The target was a polymerase beta nucleotidyltransferase domain-containing protein from Halovivax.

Target sequence: MEPPAETTHRRAAAAFGRSVRDRFDDELEAIHLFGSVVRREERGVDSDVDLLVVLSDDADESRVTEEIRTIAYDIELDYGVVLSLVIRTQSALERDRNQPFVRTVTRTGQTLYG

Starting antibody Fv, numbered sequentially along each chain: VH: QVQLQESGAEVMKPGASVKISCKATGYTFTSLLIEWMKQRPGGGLEYIGEILLKYGSTYYNEKFKGKATFTADTSSNTAYMQLSSLTSEDSAVYYCARIEGGEEYWGQGTTLTVSS VL: DIELTQSPATLSVTPGDSVSLSCRASQSVGSNLHWYQQKSHEPPRLLIKYASQSISGIPSRFSGSGSGTDFTLSINSVETEDFGMYFCGQLDDAPLTFGGGTKLEIK

The two are predicted to dock like this:
């Protein structure tokens, strides 16, 4: 499902998703949008864009995380928004599947990739 | 100081295609969100869409899908907009700009005249 | 698409008059409404950002107010260099949209 591209926050989320996917397709399992942007709560330009990035277990986690945060910083500057990233490997996420955060994202998040 | 320099005016026949360039200077990095705008004589601005130069990510106003195509050359910090299947309705001034993110920079405008 | 309706379309005034220009959005844009001035053969120039925030280098006679759907640009004591076109633009939702403009001209 394509993310809604109506607000600045949603356009930034879409740009992030495409940029990360284009660079790390083989090392990426999923990208999920969650939080106030998915719930369509109006917060103006001050609301964070909350994103969960799920890496494959085979990924060079440290390197890929650093590169993903660089992409996020560039997009923050270009769109004037804040990206709040949570980055986990697939196995770490599966291990923690019953934690409240993971359940909330799984139930209410919007998948941008995966 | 960031500057956006557009390519020169164009006179085209109906049915042709044109490619307008927008070169950014004064940046110390290659990431740049560029918006493209259309303004007909005496009219208001129309948002065509946007491109992230570093990453090539695009968004198009639905009204211009199939009409406009954005590309970028990151080595020269240049964005391009191609307009296809030109008609007289495409006659306008086209701006590249950076207006989101709390900053504002505009190109000088590229005048396109489509006449038959 | 969010429509921005500007009124009046044309405003004829004498230098020294104070004027207000209106912009109404078809749905809320919060404070993500911006005002631009455009002179003949020039690109737009930002006057007011986020409905009411001043811009360095813009004369203090320009001010903005409003939020949600109703916005106003005020010019206190119009000067001869102020004649030209004025647009509102919303950067809240894509597609980004602009009003049709108010032409400020000398009476």

All structures and binding outcomes here were predicted by a model, and none was measured.

Variant H:R98Y, modelled against the target, lost affinity relative to the starting reference. In CDR-H3, H:R98 had packed against target D78, formed a salt bridge with it and hydrogen-bonded to the backbone of target L77. The tyrosine variant could not be placed reliably, probably because a neutral ring cannot replace that charge pairing.

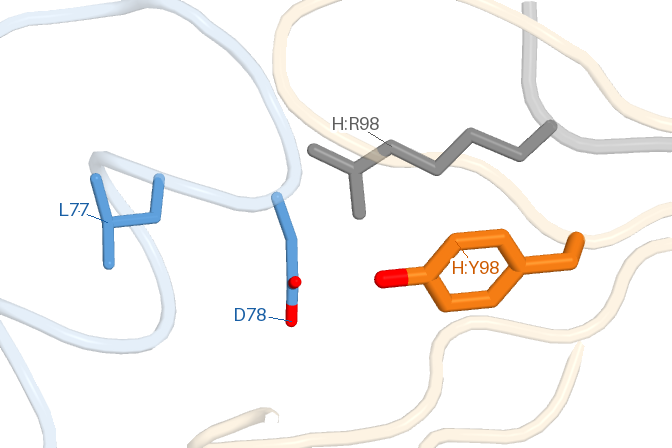
H:R98Y beside target L77 and D78, with the old side chain gray, the new one orange and target residues blue. These views use one predicted model apiece and draw its polar contacts as dashes; the discussion ignores those that don't recur across predictions.

The L:L91G edit seemed to do little to predicted binding, and the reference stayed. This CDR-L3 position lost its backbone hydrogen bond to target T8, which glycine only grazed. Target R11 gained a salt bridge with H:E35 and packing from H:E100 but lost packing from L:A94, so the changes may have cancelled out.

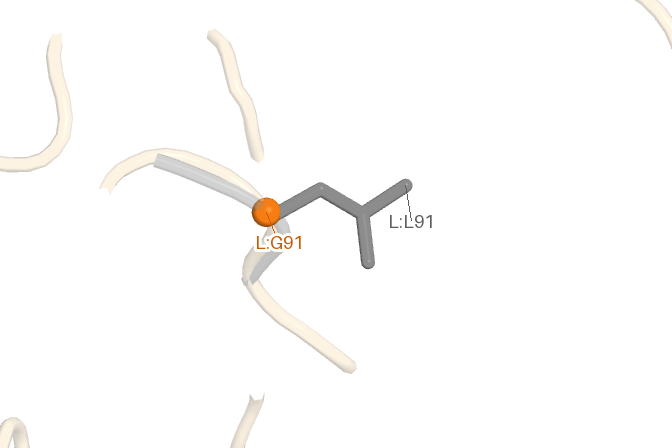
L:L91G, with the old binder laid onto the new pose and no target residue near enough to draw.

With H:L32F+H:L33V built into CDR-H1, the binder was predicted to be a looser partner. H:L32 had only brushed target D78, whereas H:L33 had packed against target D78 and Y79 and hydrogen-bonded to D78 through its backbone. No dependable pose emerged, and the effects of the two edits could not be separated.

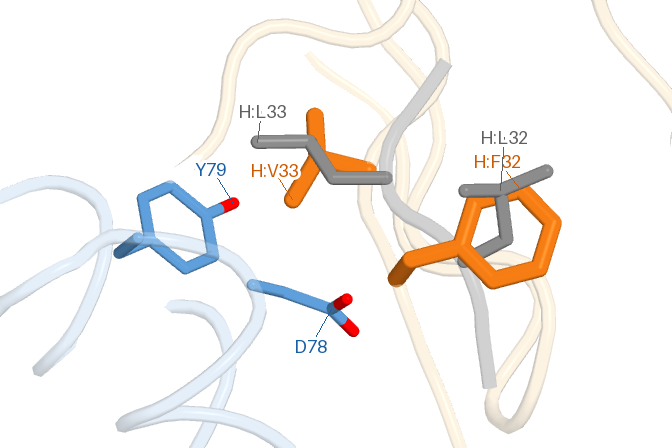
H:L32F+H:L33V laid onto the reference pose, with target D78 and Y79.

For H:S57R, the computed call was weaker binding than the reference. The CDR-H2 serine had hydrogen-bonded to target S19, and the variant's placement was uncertain. A long, positive side chain may have fitted poorly where a small hydroxyl had sufficed, particularly near target R18.

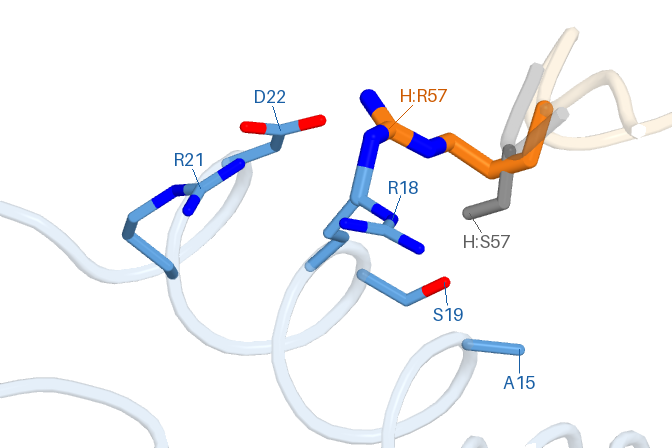
H:S57R with target A15, R18, S19, R21 and D22.

L:A94K weakened predicted affinity for the target. The CDR-L3 alanine had rested against target R11 and shared a backbone-to-backbone hydrogen bond with target E6. With lysine, the model settled on no clear binding mode. Placing a positive charge beside R11 was a plausible cause.

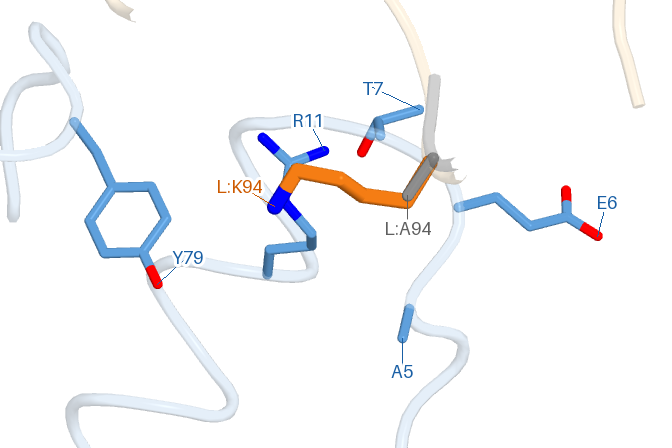
L:A94K laid onto the reference pose, with target A5, E6, T7, R11 and Y79.

Variant H:L33F+L:L91A showed a loss in computed affinity. It replaced both the heavy-chain leucine lying against target D78 and Y79 and the light-chain leucine whose backbone bonded to target T8. Phenylalanine may have crowded the target helix, but without a reliable pose or separate variants, neither edit could be blamed.

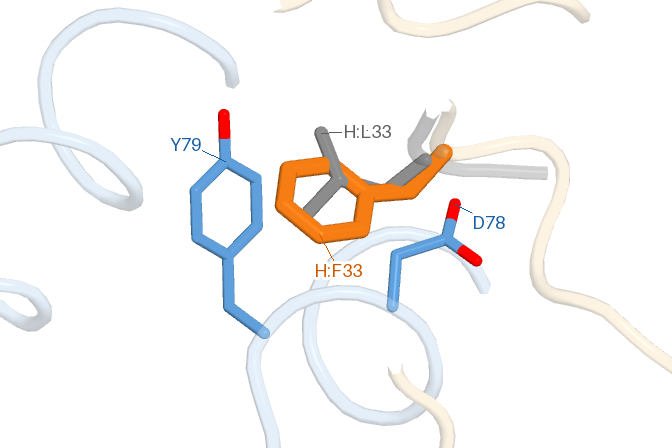
H:L33F laid onto the reference pose, with target D78 and Y79.

The H:L33A edit seemed to help predicted binding, and this variant became the reference. Alanine kept only slight contact with target D78 and Y79, and the pose shifted. Salt bridges formed from H:E35 to target R11 and from H:E50 to target R18, and L:L96 packed against R11 in place of L:A94. Target D78 lost its hydrogen bond from H:S31 and its packing with H:L52. The smaller side chain apparently let the binder settle where its acidic residues better reached the target's arginines.

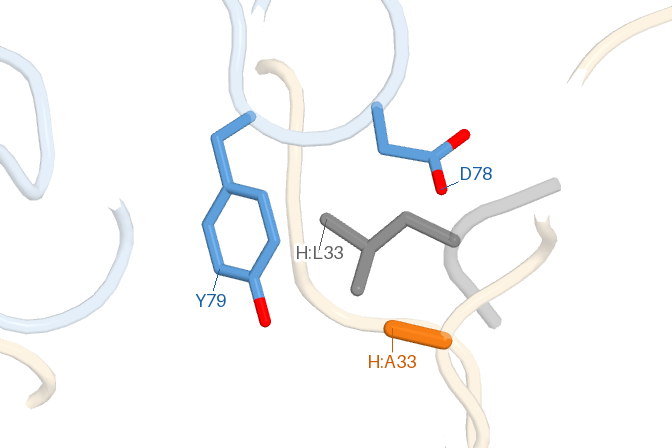
H:L33A with target D78 and Y79.

With L:Q27Y added, the binder was predicted to be a tighter partner, and the edit joined H:L33A in the reference. Neither glutamine nor tyrosine at this CDR-L1 position touched the target consistently, and the salt bridge between H:R98 and target D78 disappeared. The contacts did not explain the gain.

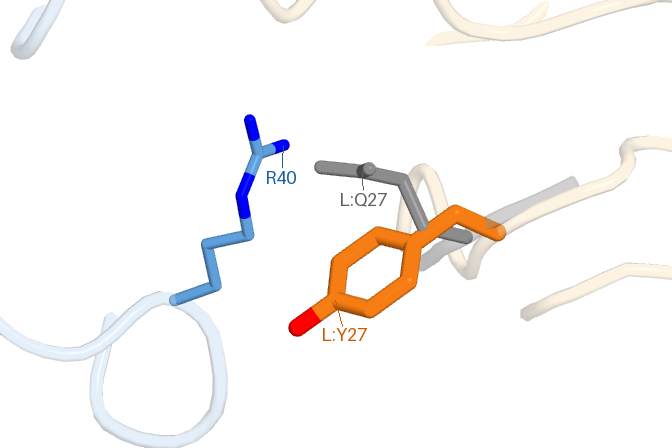
L:Q27Y with target R40.

For H:E100D, the prediction was much weaker binding than the reference. The CDR-H3 glutamate had formed a salt bridge with target R11 and packed against target Y79. Aspartate kept the charge, yet gave no trustworthy pose. In this reference, a side chain one methylene shorter may have misplaced the carboxylate among the other acids around R11.

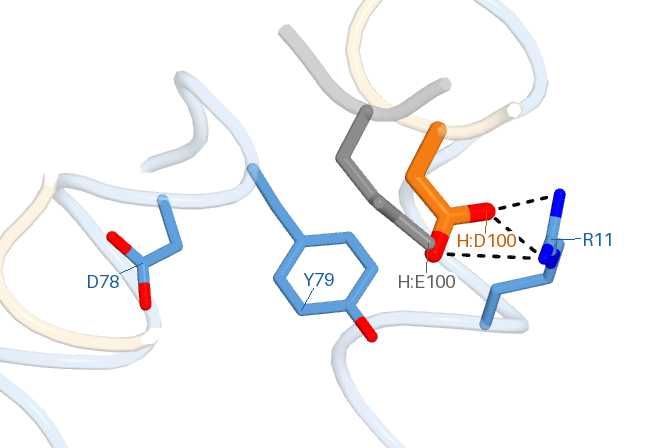
H:E100D with target R11, D78 and Y79.

H:F29Y+H:L52F greatly weakened modelled affinity. H:F29 in CDR-H1 had made no lasting target contact, while H:L52 in CDR-H2 had packed against target A15. The variant's pose was unresolved. A larger ring might not have fitted against A15, or the added hydroxyl might have disturbed CDR-H1, and the pair left both explanations open.

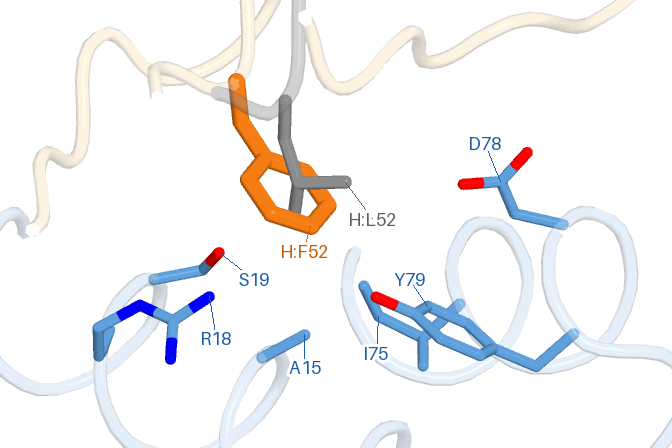
H:L52F with target A15, R18, S19, I75, D78 and Y79.

Variant L:N32E showed essentially no change in predicted affinity and was not kept. The CDR-L1 asparagine had packed against target T7 and hydrogen-bonded to its backbone. Glutamate retained only the packing, which suggested that the hydrogen bond contributed little here.

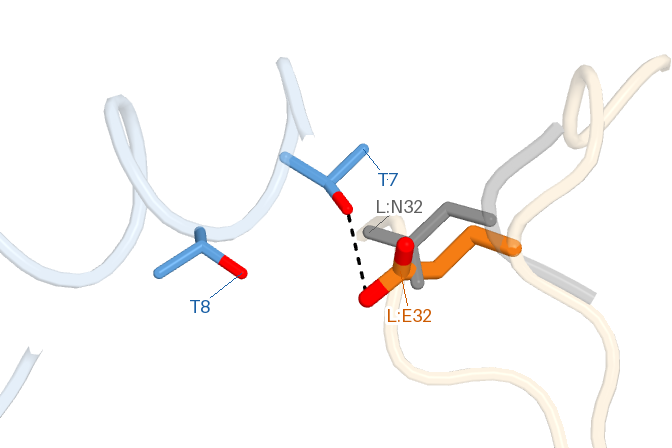
L:N32E with target T7 and T8.

The H:E35Y+H:S57D edits seemed to hurt predicted binding badly. H:E35 had formed a salt bridge with target R11, and H:S57 had lain against target R18 and S19, hydrogen-bonding to the latter. No convincing complex emerged. Tyrosine removed a charge partner for R11, and aspartate may have suited the serine's close quarters poorly, but their shares of the loss were unknown.

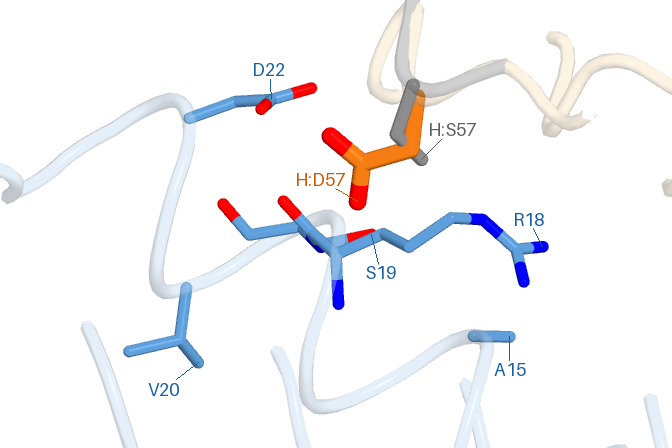
H:S57D laid onto the reference pose, with target A15, R18, S19, V20 and D22.

With H:T30R+L:A94D engineered in, the binder was predicted to be a far tighter partner and became the reference. In CDR-H1, H:T30 had simply packed against target D74, whereas arginine also formed a salt bridge with it and reached target Y73. L:A94 had no steady contact by this stage, while aspartate packed against target R11 and paired with its charge.

Elsewhere, H:R98 regained its salt bridge to target D78 and L:D92 gained one to target R10. The H:L32 backbone bond to D78 and the H:Y55 packing against target S19 were lost. Each edit supplied a charge opposite to its target neighbor, a likely source of the gain, although neither was tested alone.

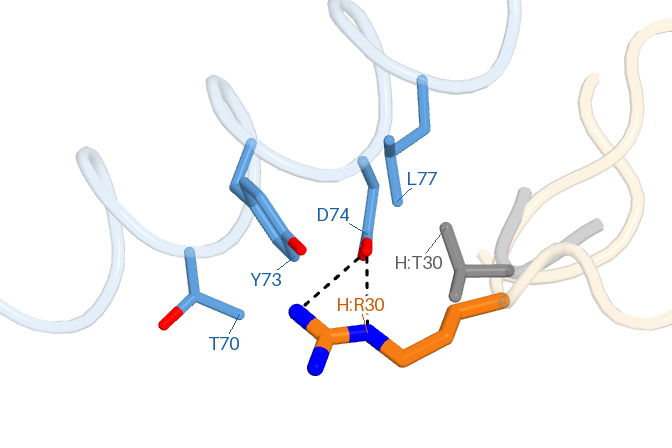
H:T30R with target T70, Y73, D74 and L77.

For H:E100N, computed binding was about level with the reference, which was retained. Asparagine traded the salt bridge to target R11 for a hydrogen bond and still packed against target Y79, while H:R98 stopped packing against target D78. Since asparagine is as short as aspartate, length alone could not explain the H:E100D result. A neutral amide may have been easier to accommodate, or the newly present L:D94 may have made R11 less dependent on this position.

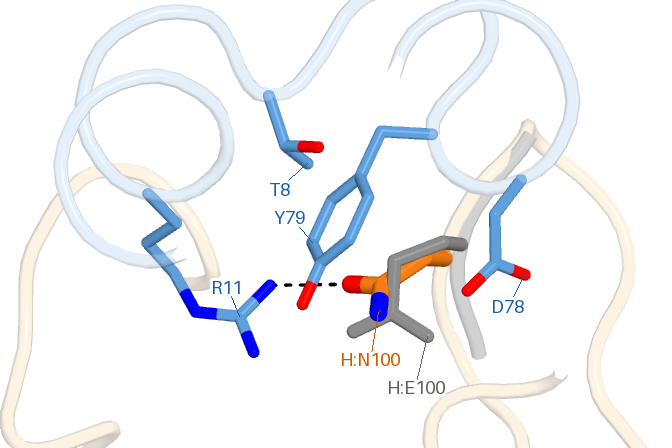
H:E100N with target T8, R11, D78 and Y79.

H:E104T+L:N32E sharply weakened predicted affinity and was dropped. H:E104 in CDR-H3 had no stable target contact, L:N32 had packed against target T7 and bonded to its backbone, and the variant could not be positioned with confidence. The earlier tolerance of L:N32E pointed toward H:E104T, perhaps acting through loop shape. However, the reference had since changed, and the contacts did not settle the cause.

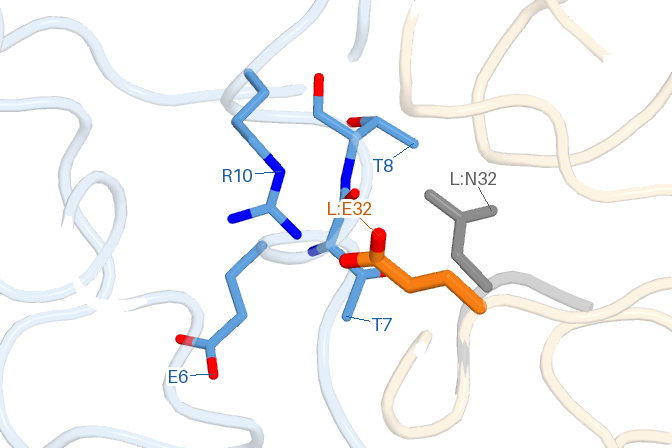
L:N32E laid onto the reference pose, with target E6, T7, T8 and R10.

The best design carried H:T30R+H:L33A+L:Q27Y+L:A94D. It was predicted to bind far better than the starting Fv, with moderate confidence in the modelled interface.

Final sequence: VH: QVQLQESGAEVMKPGASVKISCKATGYTFRSLAIEWMKQRPGGGLEYIGEILLKYGSTYYNEKFKGKATFTADTSSNTAYMQLSSLTSEDSAVYYCARIEGGEEYWGQGTTLTVSS VL: DIELTQSPATLSVTPGDSVSLSCRASYSVGSNLHWYQQKSHEPPRLLIKYASQSISGIPSRFSGSGSGTDFTLSINSVETEDFGMYFCGQLDDDPLTFGGGTKLEIK

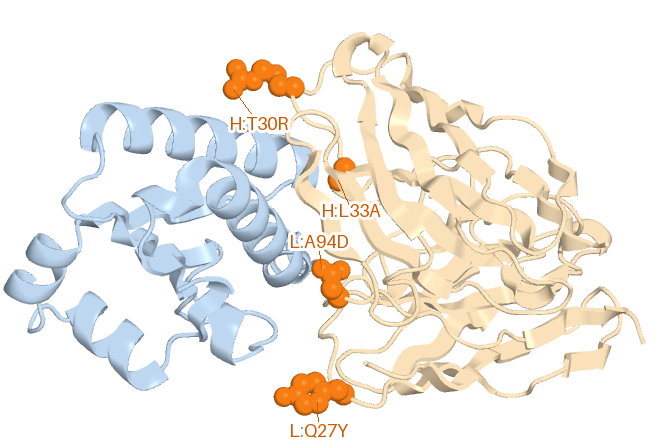
The final complex, with the target pale blue, the binder pale orange and side chains that differ from the start as orange spheres.

Overall, the predictions favored a binder that matched two oppositely charged patches on the target. The basic patch called for acidic side chains: H:E35, H:E50, H:E100 and L:D94 surrounded target R11, H:E50 also reached target R18, and L:D92 and L:D93 met target R10 and R40. The acidic patch called for long basic side chains, with H:R30 and H:K54 at target D74 and H:R98 at target D78.

Between these patches, the predictions favored a small alanine at H:33 against target Y79 and a small hydrogen-bonding serine at H:57 against target S19. H:L52 packed against target A15, and H:Y55 against target R23, I71 and D74. Tyrosine was also favored at L:27, although its packing against target R40 in the final complex had not been steady when it was introduced.

The single edits to avoid, by these predictions, were tyrosine at H:98, arginine at H:57, lysine at L:94 and aspartate at H:100, though asparagine was tolerated there in a later reference. Aromatic replacements at H:33, H:35 and H:52, and threonine at H:104, were disfavored only within paired edits, so the case against each was less certain.